# Tuning a minibinder against HigA

The target is killer suppression protein HigA from Alphaproteobacteria, or possibly one domain of it. The site combines the start of a helix, neighbouring strands and several loops, one of them rich in proline.

Target sequence: MELSFANAAIEKLCSNEREMKRRYGNDGARKLKTRLSELDAADRVGDLAAGNPHQLTGDLAGQYSLRLNGGNRLILAPVPPVPRAEDGSIAWAMVEHVMIMEIGDYHD

Starting binder, 74 residues: MSKKVLKEMEEIEKKVKDDKEANKLFKEVEKALKKLENEEDKEILKRMAIANFKGFLKGEKLKLKELVKIILKQ

Co-folded model of the target and the binder:
């Protein structure tokens, strides 16, 4: 699917394996690379299976989480206009463009 | 509607007012928000803008092309 990055720091981290290893170690870098490869290969967010993919609630409603190493998460947001069901919920099976909002330690 | 997101947008507006390029981009974000009909989509776009401008406020160069692409889809 199409990926966007919320800022330059996130884009650099996602394109630079040395930076990934520095921030998260060898295991964390491997997991982040795997998640990025899975995102690039999937047509839609609903096709994601690995990393306990799920939507967030509360203050982060409308965002989506993928597990990395330990407490680290990859946080996504669907790029508007967002596909929605009749009940107003996000139709994740139809989401084809996401922004990587945050990468780091996150406790649900 | 998240009161925290609204407050962060207001703080960013104040902090970027003296930077010509950042202020222009902030105004384009506001125009894009007005085009959106869904309030949750507005919330999502606000969070995207906040994440972008927080990098700028920490001294990082603003990634204008990425946010501009998103605004133009609106």

The target offers a nonpolar patch, A77 through P80 plus M99 and M101, along with charged residues such as E11, D59 and R84. The starting binder meets it mainly through helices 3 and 4 and the adjoining loops. All structures and binding changes here are computed, not measured.

Each trial makes substitutions in the binder and is compared with the reference, meaning the best design so far.

## Trial 1: positions 36, 63 and 66

With L to V at position 36, K to W at position 63 and E to W at position 66, predicted affinity falls. V36 loses the target's P80. W63 reaches A6 and M99 but gives up the salt bridge to E11, while W66 loses the hydrogen bond to S4. Any of these losses could contribute.

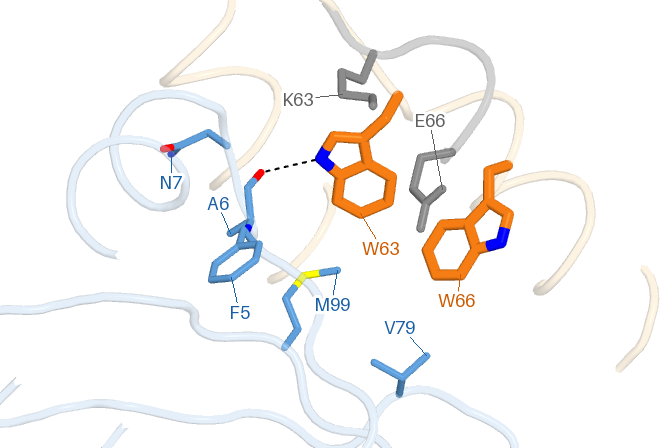
K to W at position 63 and E to W at position 66, with the old binder overlaid on the new pose, old side chains gray, new ones orange and target residues including A6 and M99 blue. These views use one predicted model apiece and draw its polar contacts as dashes; the text counts only contacts that most of the models share.

## Trial 2: position 52

N to D at position 52 is predicted to be harmful. The asparagine hydrogen bonds to the backbone of the target's A6, whereas aspartate only grazes that residue. Losing the amide donor may be the cost in this setting. The starting design remains the reference.

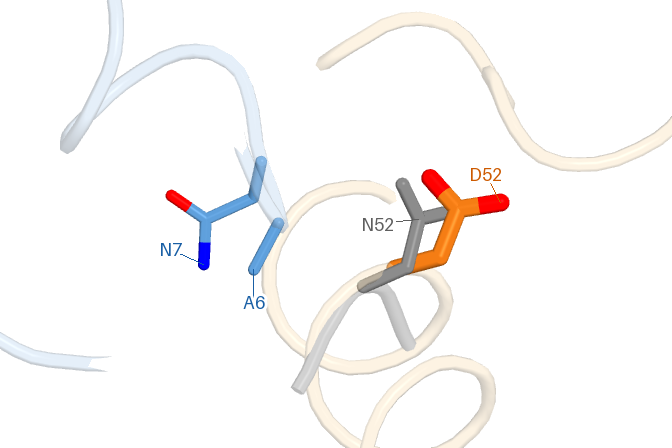
N to D at position 52, beside target A6 and N7.

## Trial 3: positions 45, 47 and 74

Combining L to I at position 45, R to Y at position 47 and Q to H at position 74 sharply reduces predicted binding. In the reference, R47 and Q74 hydrogen bond to the target backbone at D59 and P80, respectively, and L45 just brushes P80. The variant cannot be placed reliably, so its contacts offer no explanation.

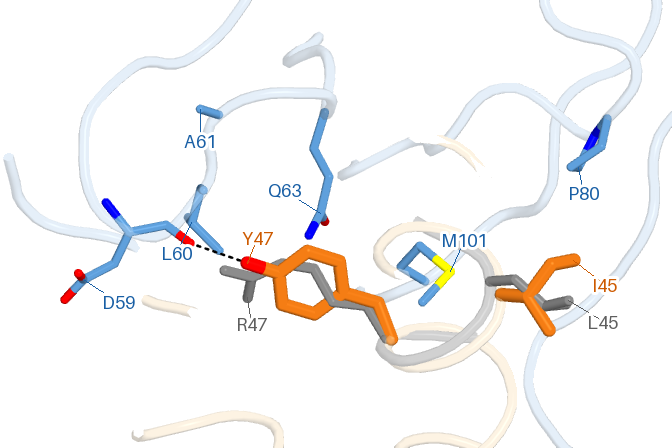
R to Y at position 47 and L to I at position 45, with target D59, P80 and M101.

## Trial 4: positions 52 and 63

When N to D at position 52 comes with K to L at position 63, predicted affinity rises. L63 keeps the lysine's contacts with target N7 and A8 and replaces the E11 salt bridge with packing. D52 bonds to A6 backbone to backbone.

Only the leucine separates this design from trial 2, so it accounts for that difference, plausibly because a compact nonpolar side chain sits better here. Both substitutions enter the reference.

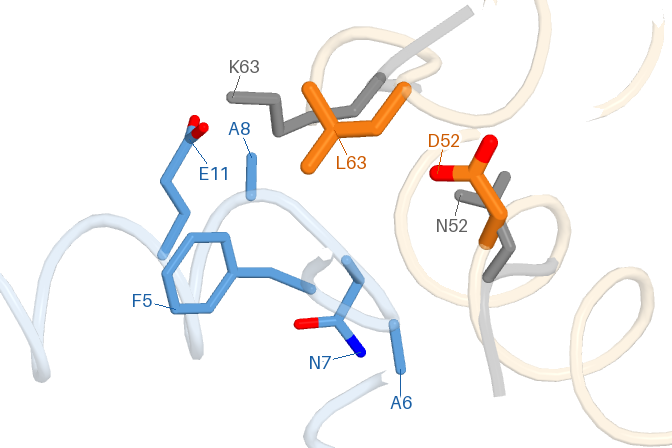
K to L at position 63 and N to D at position 52, with target A6, N7, A8 and E11.

## Trial 5: position 40

E to Q at position 40 improves predicted binding. A salt bridge with the target's R84 becomes a hydrogen bond with packing, and the binder's N38 also gains a hydrogen bond to R84. Since the binder's D41 already pairs with that arginine, a neutral amide may be more useful than another charge. Q40 is carried forward.

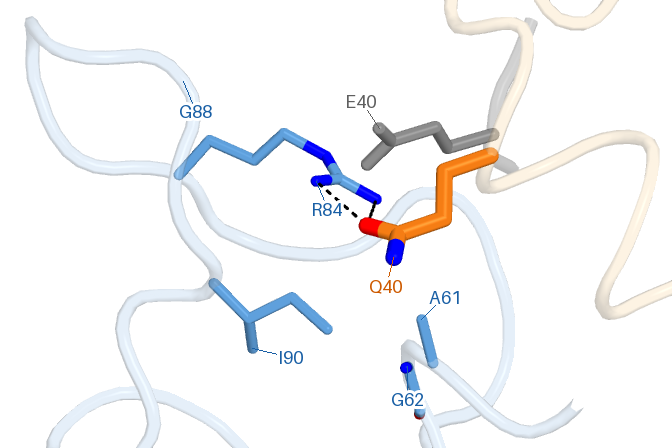
E to Q at position 40, near target R84 and I90.

## Trial 6: position 63

Changing L to Y at position 63 lowers predicted affinity. Tyrosine covers target N7, A8 and E11 and adds a hydrogen bond to E11, but the binder's A51 and D52 lose their packing and backbone bond with A6. The larger ring may nudge its neighbours out of position, so leucine stays.

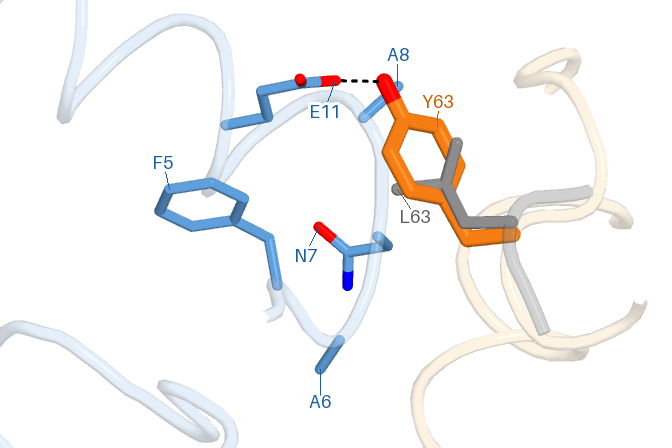
L to Y at position 63, with target N7, A8 and E11.

## Trial 7: position 48

M to R at position 48 leaves predicted binding about unchanged. Methionine lies across target A77, V79, P80, M99 and M101. Arginine keeps M99 and hydrogen bonds to the backbone of F5 and A6, while the binder's N38 loses hold of R84. Gains and losses apparently cancel, and the reference keeps M48.

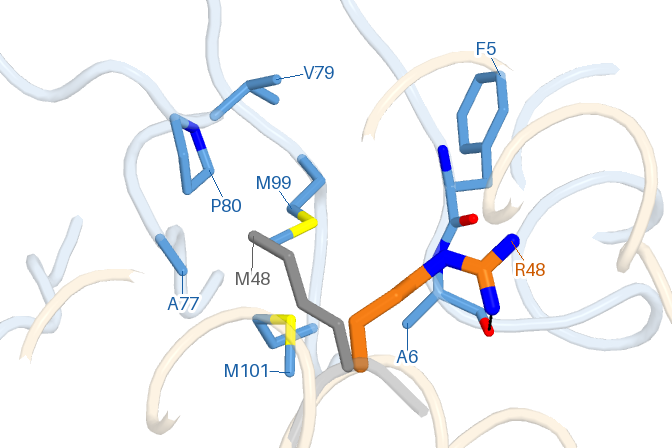
M to R at position 48, among target F5, A6, V79, P80 and M99.

## Trial 8: position 51

A to S at position 51 is predicted to be harmless, with no clear benefit. Serine still rests against target A6 and adds a hydrogen bond to N7, but the binder's E60 loses its bond to the A8 backbone. This looks like an even exchange, and the reference stands.

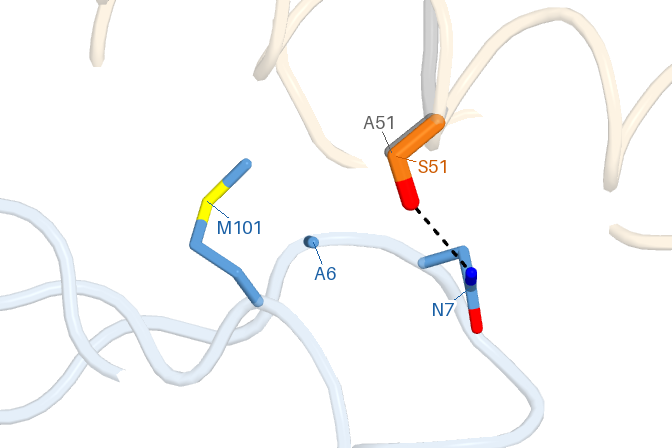
A to S at position 51, beside target A6, N7 and M101.

## Trial 9: positions 38, 51 and 63

After N to A at position 38, A to G at position 51 and L to I at position 63, predicted affinity falls steeply. No dependable pose emerges. Alanine removes the amide that bonds to target R84, glycine removes the methyl against A6, and isoleucine reshapes the side chain facing N7 and E11. Their effects cannot be separated.

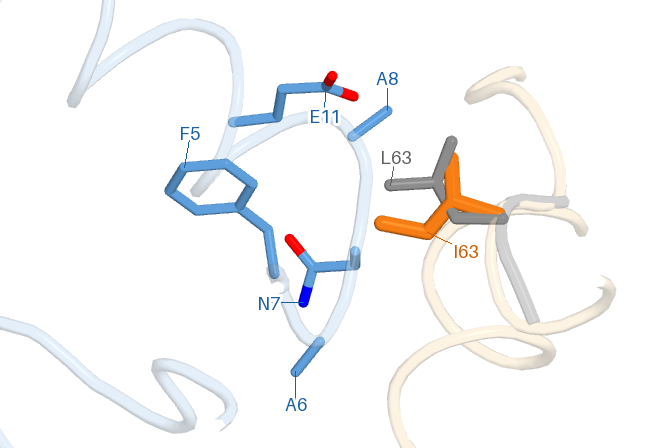
L to I at position 63, with target N7, A8 and E11.

## Trial 10: position 54

K to R at position 54 makes little difference to predicted binding. Neither side chain holds a lasting contact with the target, and the charge is conserved, which probably explains the indifference. It is not adopted.

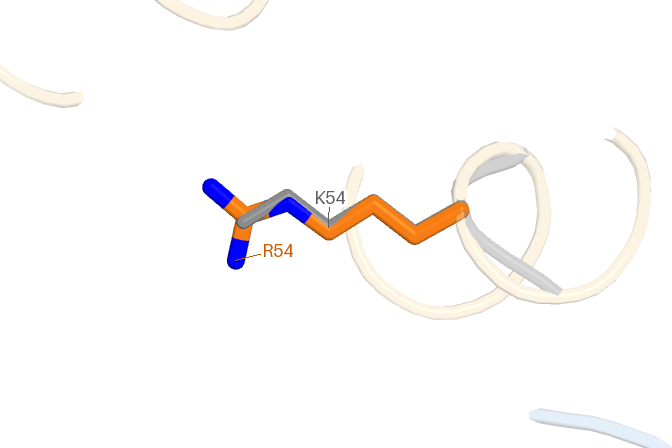
K to R at position 54, with no target residue near enough to draw.

## Trial 11: positions 51, 55 and 67

Together, A to S at position 51, G to A at position 55 and L to I at position 67 are predicted to be helpful. S51 hydrogen bonds to target N7, and A55 touches N7 where glycine had no stable contact. I67 keeps V79 and also reaches M99. The binder's E60 exchanges backbone bonds to A8 and A9 for a salt bridge with K12.

Serine alone is neutral in trial 8, so the gain seems to need at least one of its companions. Alanine may also steady helix 3. All three join the reference.

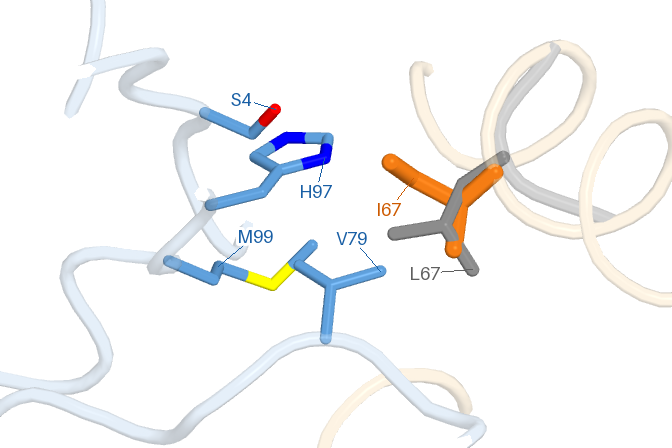
L to I at position 67, near target V79, H97 and M99.

## Trial 12: positions 45 and 52

L to F at position 45 plus D to G at position 52 greatly reduces predicted binding. Beforehand, L45 only skims target P80 and D52 makes the backbone bond to A6. The new pose is uncertain. Glycine could still make that bond but may loosen the helix, and phenylalanine may be too bulky.

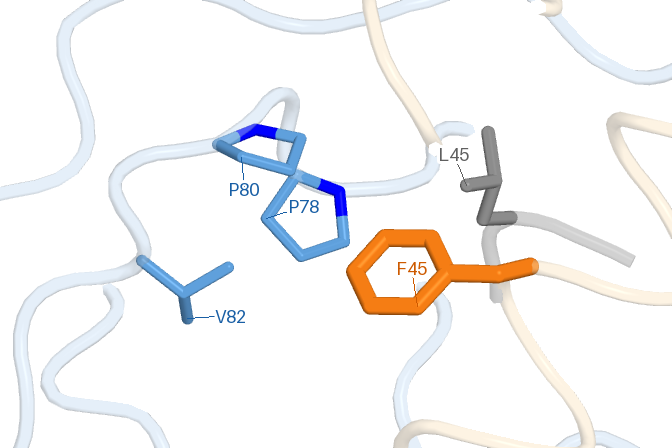
L to F at position 45, with target P78, P80 and V82.

## Trial 13: positions 40, 48 and 74

The combination of Q to L at position 40, M to W at position 48 and Q to M at position 74 is predicted to be very harmful. Leucine cannot reproduce the hydrogen bond to target R84, tryptophan puts a rigid ring where methionine follows the nonpolar patch, and the side chain against P81 changes too. Without a trustworthy pose, these remain candidate causes.

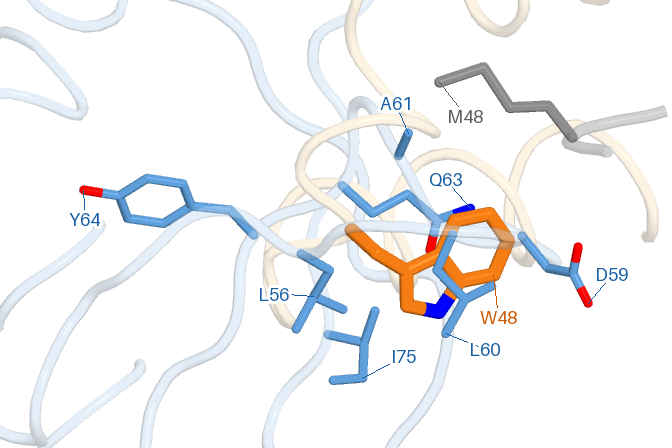
M to W at position 48, overlaid on the reference pose, with target L56, D59, L60 and Y64.

## Trial 14: positions 6, 48 and 63

With L to K at position 6, M to L at position 48 and L to K at position 63, predicted affinity drops sharply. The variant has no reliable placement. The binder's L6 makes no persistent target contact, so a charge there might act through the fold. The other substitutions alter the packing around target V79 and M99 and undo the leucine from trial 4.

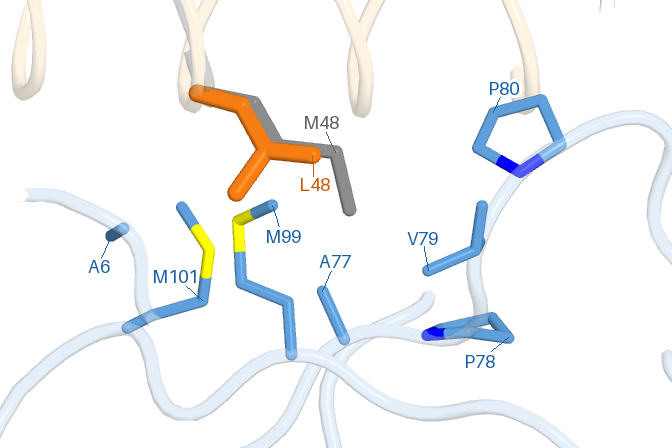
M to L at position 48, overlaid on the reference pose, with target V79, P80, M99 and M101.

## Trial 15: positions 38 and 51

N to D at position 38 with S to A at position 51 reduces predicted binding. D38 turns a hydrogen bond with target R84 into a salt bridge, but A51 hardly reaches A6 or N7. The binder also loses the D52 backbone bond to A6 and the E60 salt bridge to K12. The new charge pair apparently fails to compensate, though neither substitution is tested alone here.

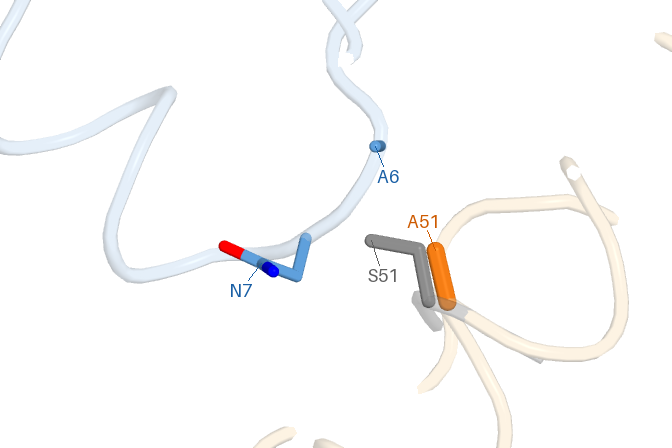
S to A at position 51, beside target A6 and N7.

## Trial 16: positions 40, 47 and 64

Q to F at position 40, R to E at position 47 and L to R at position 64 bring a large fall in predicted affinity. Phenylalanine lacks the amide that bonds to target R84, and glutamate could be repelled by D59, whose backbone R47 engages. L64 has only marginal contact with M99. The new arrangement is too uncertain to identify a cause.

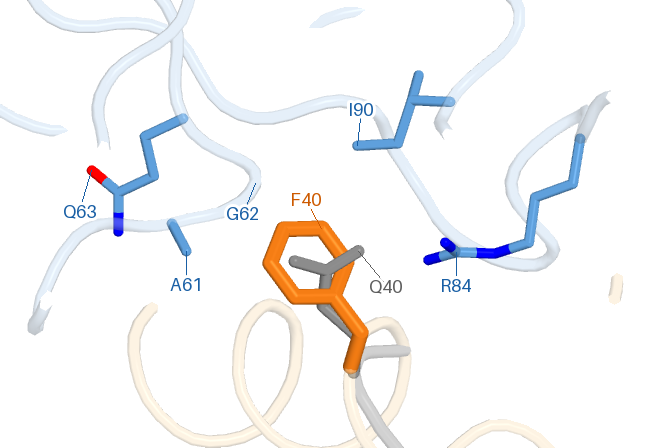
Q to F at position 40, overlaid on the reference pose, near target R84 and I90.

## Trial 17: position 47

For R to I at position 47, predicted binding is essentially unchanged. The hydrogen bond to the target's D59 backbone gives way to nonpolar contact with M101, suggesting that either interaction can serve. The reference retains arginine.

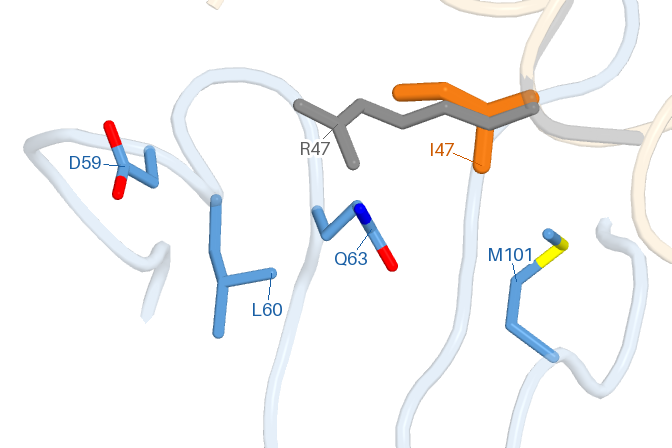
R to I at position 47, with target D59, L60 and M101.

## Trial 18: positions 51 and 63

Pairing S to N at position 51 with L to K at position 63 is predicted to be strongly harmful. N51 still touches target A6 but loses the hydrogen bond to N7. K63 recovers the E11 salt bridge at the expense of packing against N7, A8 and E11, and the binder's D52 loses its backbone bond. This fits trial 4, although asparagine may share the blame.

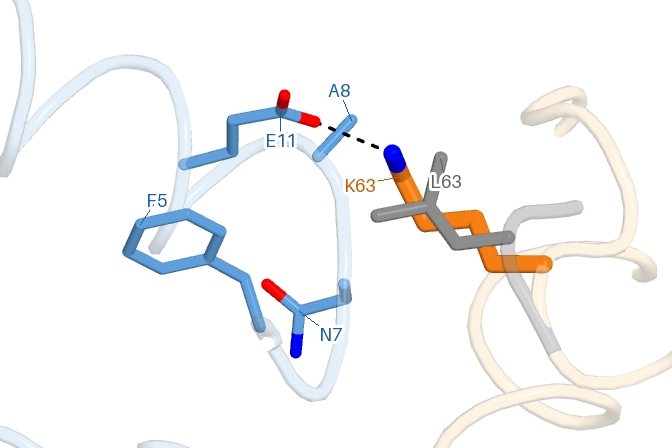
L to K at position 63, with target N7, A8 and E11.

## Trial 19: position 61

K to I at position 61 makes predicted affinity fall markedly. K61 has only glancing contact with target A8 and E11, and the variant yields no convincing pose. The contacts do not explain so large an effect, though a change in the binder's loop shape is possible.

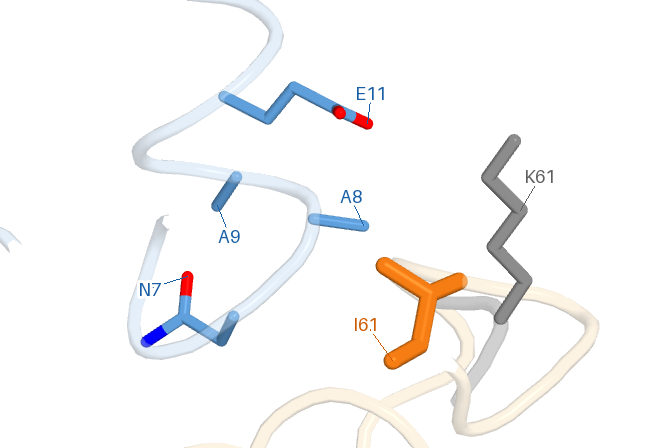
K to I at position 61, overlaid on the reference pose, with target N7, A8, A9 and E11.

## The final design and what HigA wants

The best design comes from trial 11, with predicted binding far better than at the start. It carries E to Q at position 40, A to S at position 51, N to D at position 52, G to A at position 55, K to L at position 63 and L to I at position 67.

Final binder: MSKKVLKEMEEIEKKVKDDKEANKLFKEVEKALKKLENEQDKEILKRMAISDFKAFLKGEKLLLKEIVKIILKQ

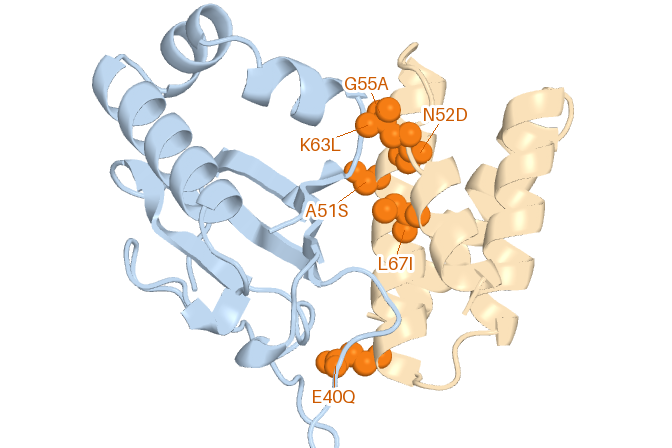
The final complex, with the target pale blue, the binder pale orange and side chains that differ from the start as orange spheres.

The predictions favor nonpolar coverage of the target's A77 to P81 stretch and nearby methionines, supplied by binder L36, I44, M48, I67 and I71. Around target R84, they favor the charged D41 accompanied by neutral amides at positions 38 and 40, with direct evidence for Q40.

Along target A6 to K12, they favor leucine at binder position 63 over lysine or tyrosine. The best model also has small side chains at 51 and 55, a backbone bond from 52 to A6, and E60 paired with K12. Isoleucine at 47 and arginine at 48 or 54 are individually tolerated.

The predictions argue against isoleucine at 61 and, less certainly because these come in combinations, against glycine at 51 or 52 and large nonpolar residues at 40. They also caution against adding a salt bridge or hydrogen bond at the cost of the close fit around the target's A6 and N7.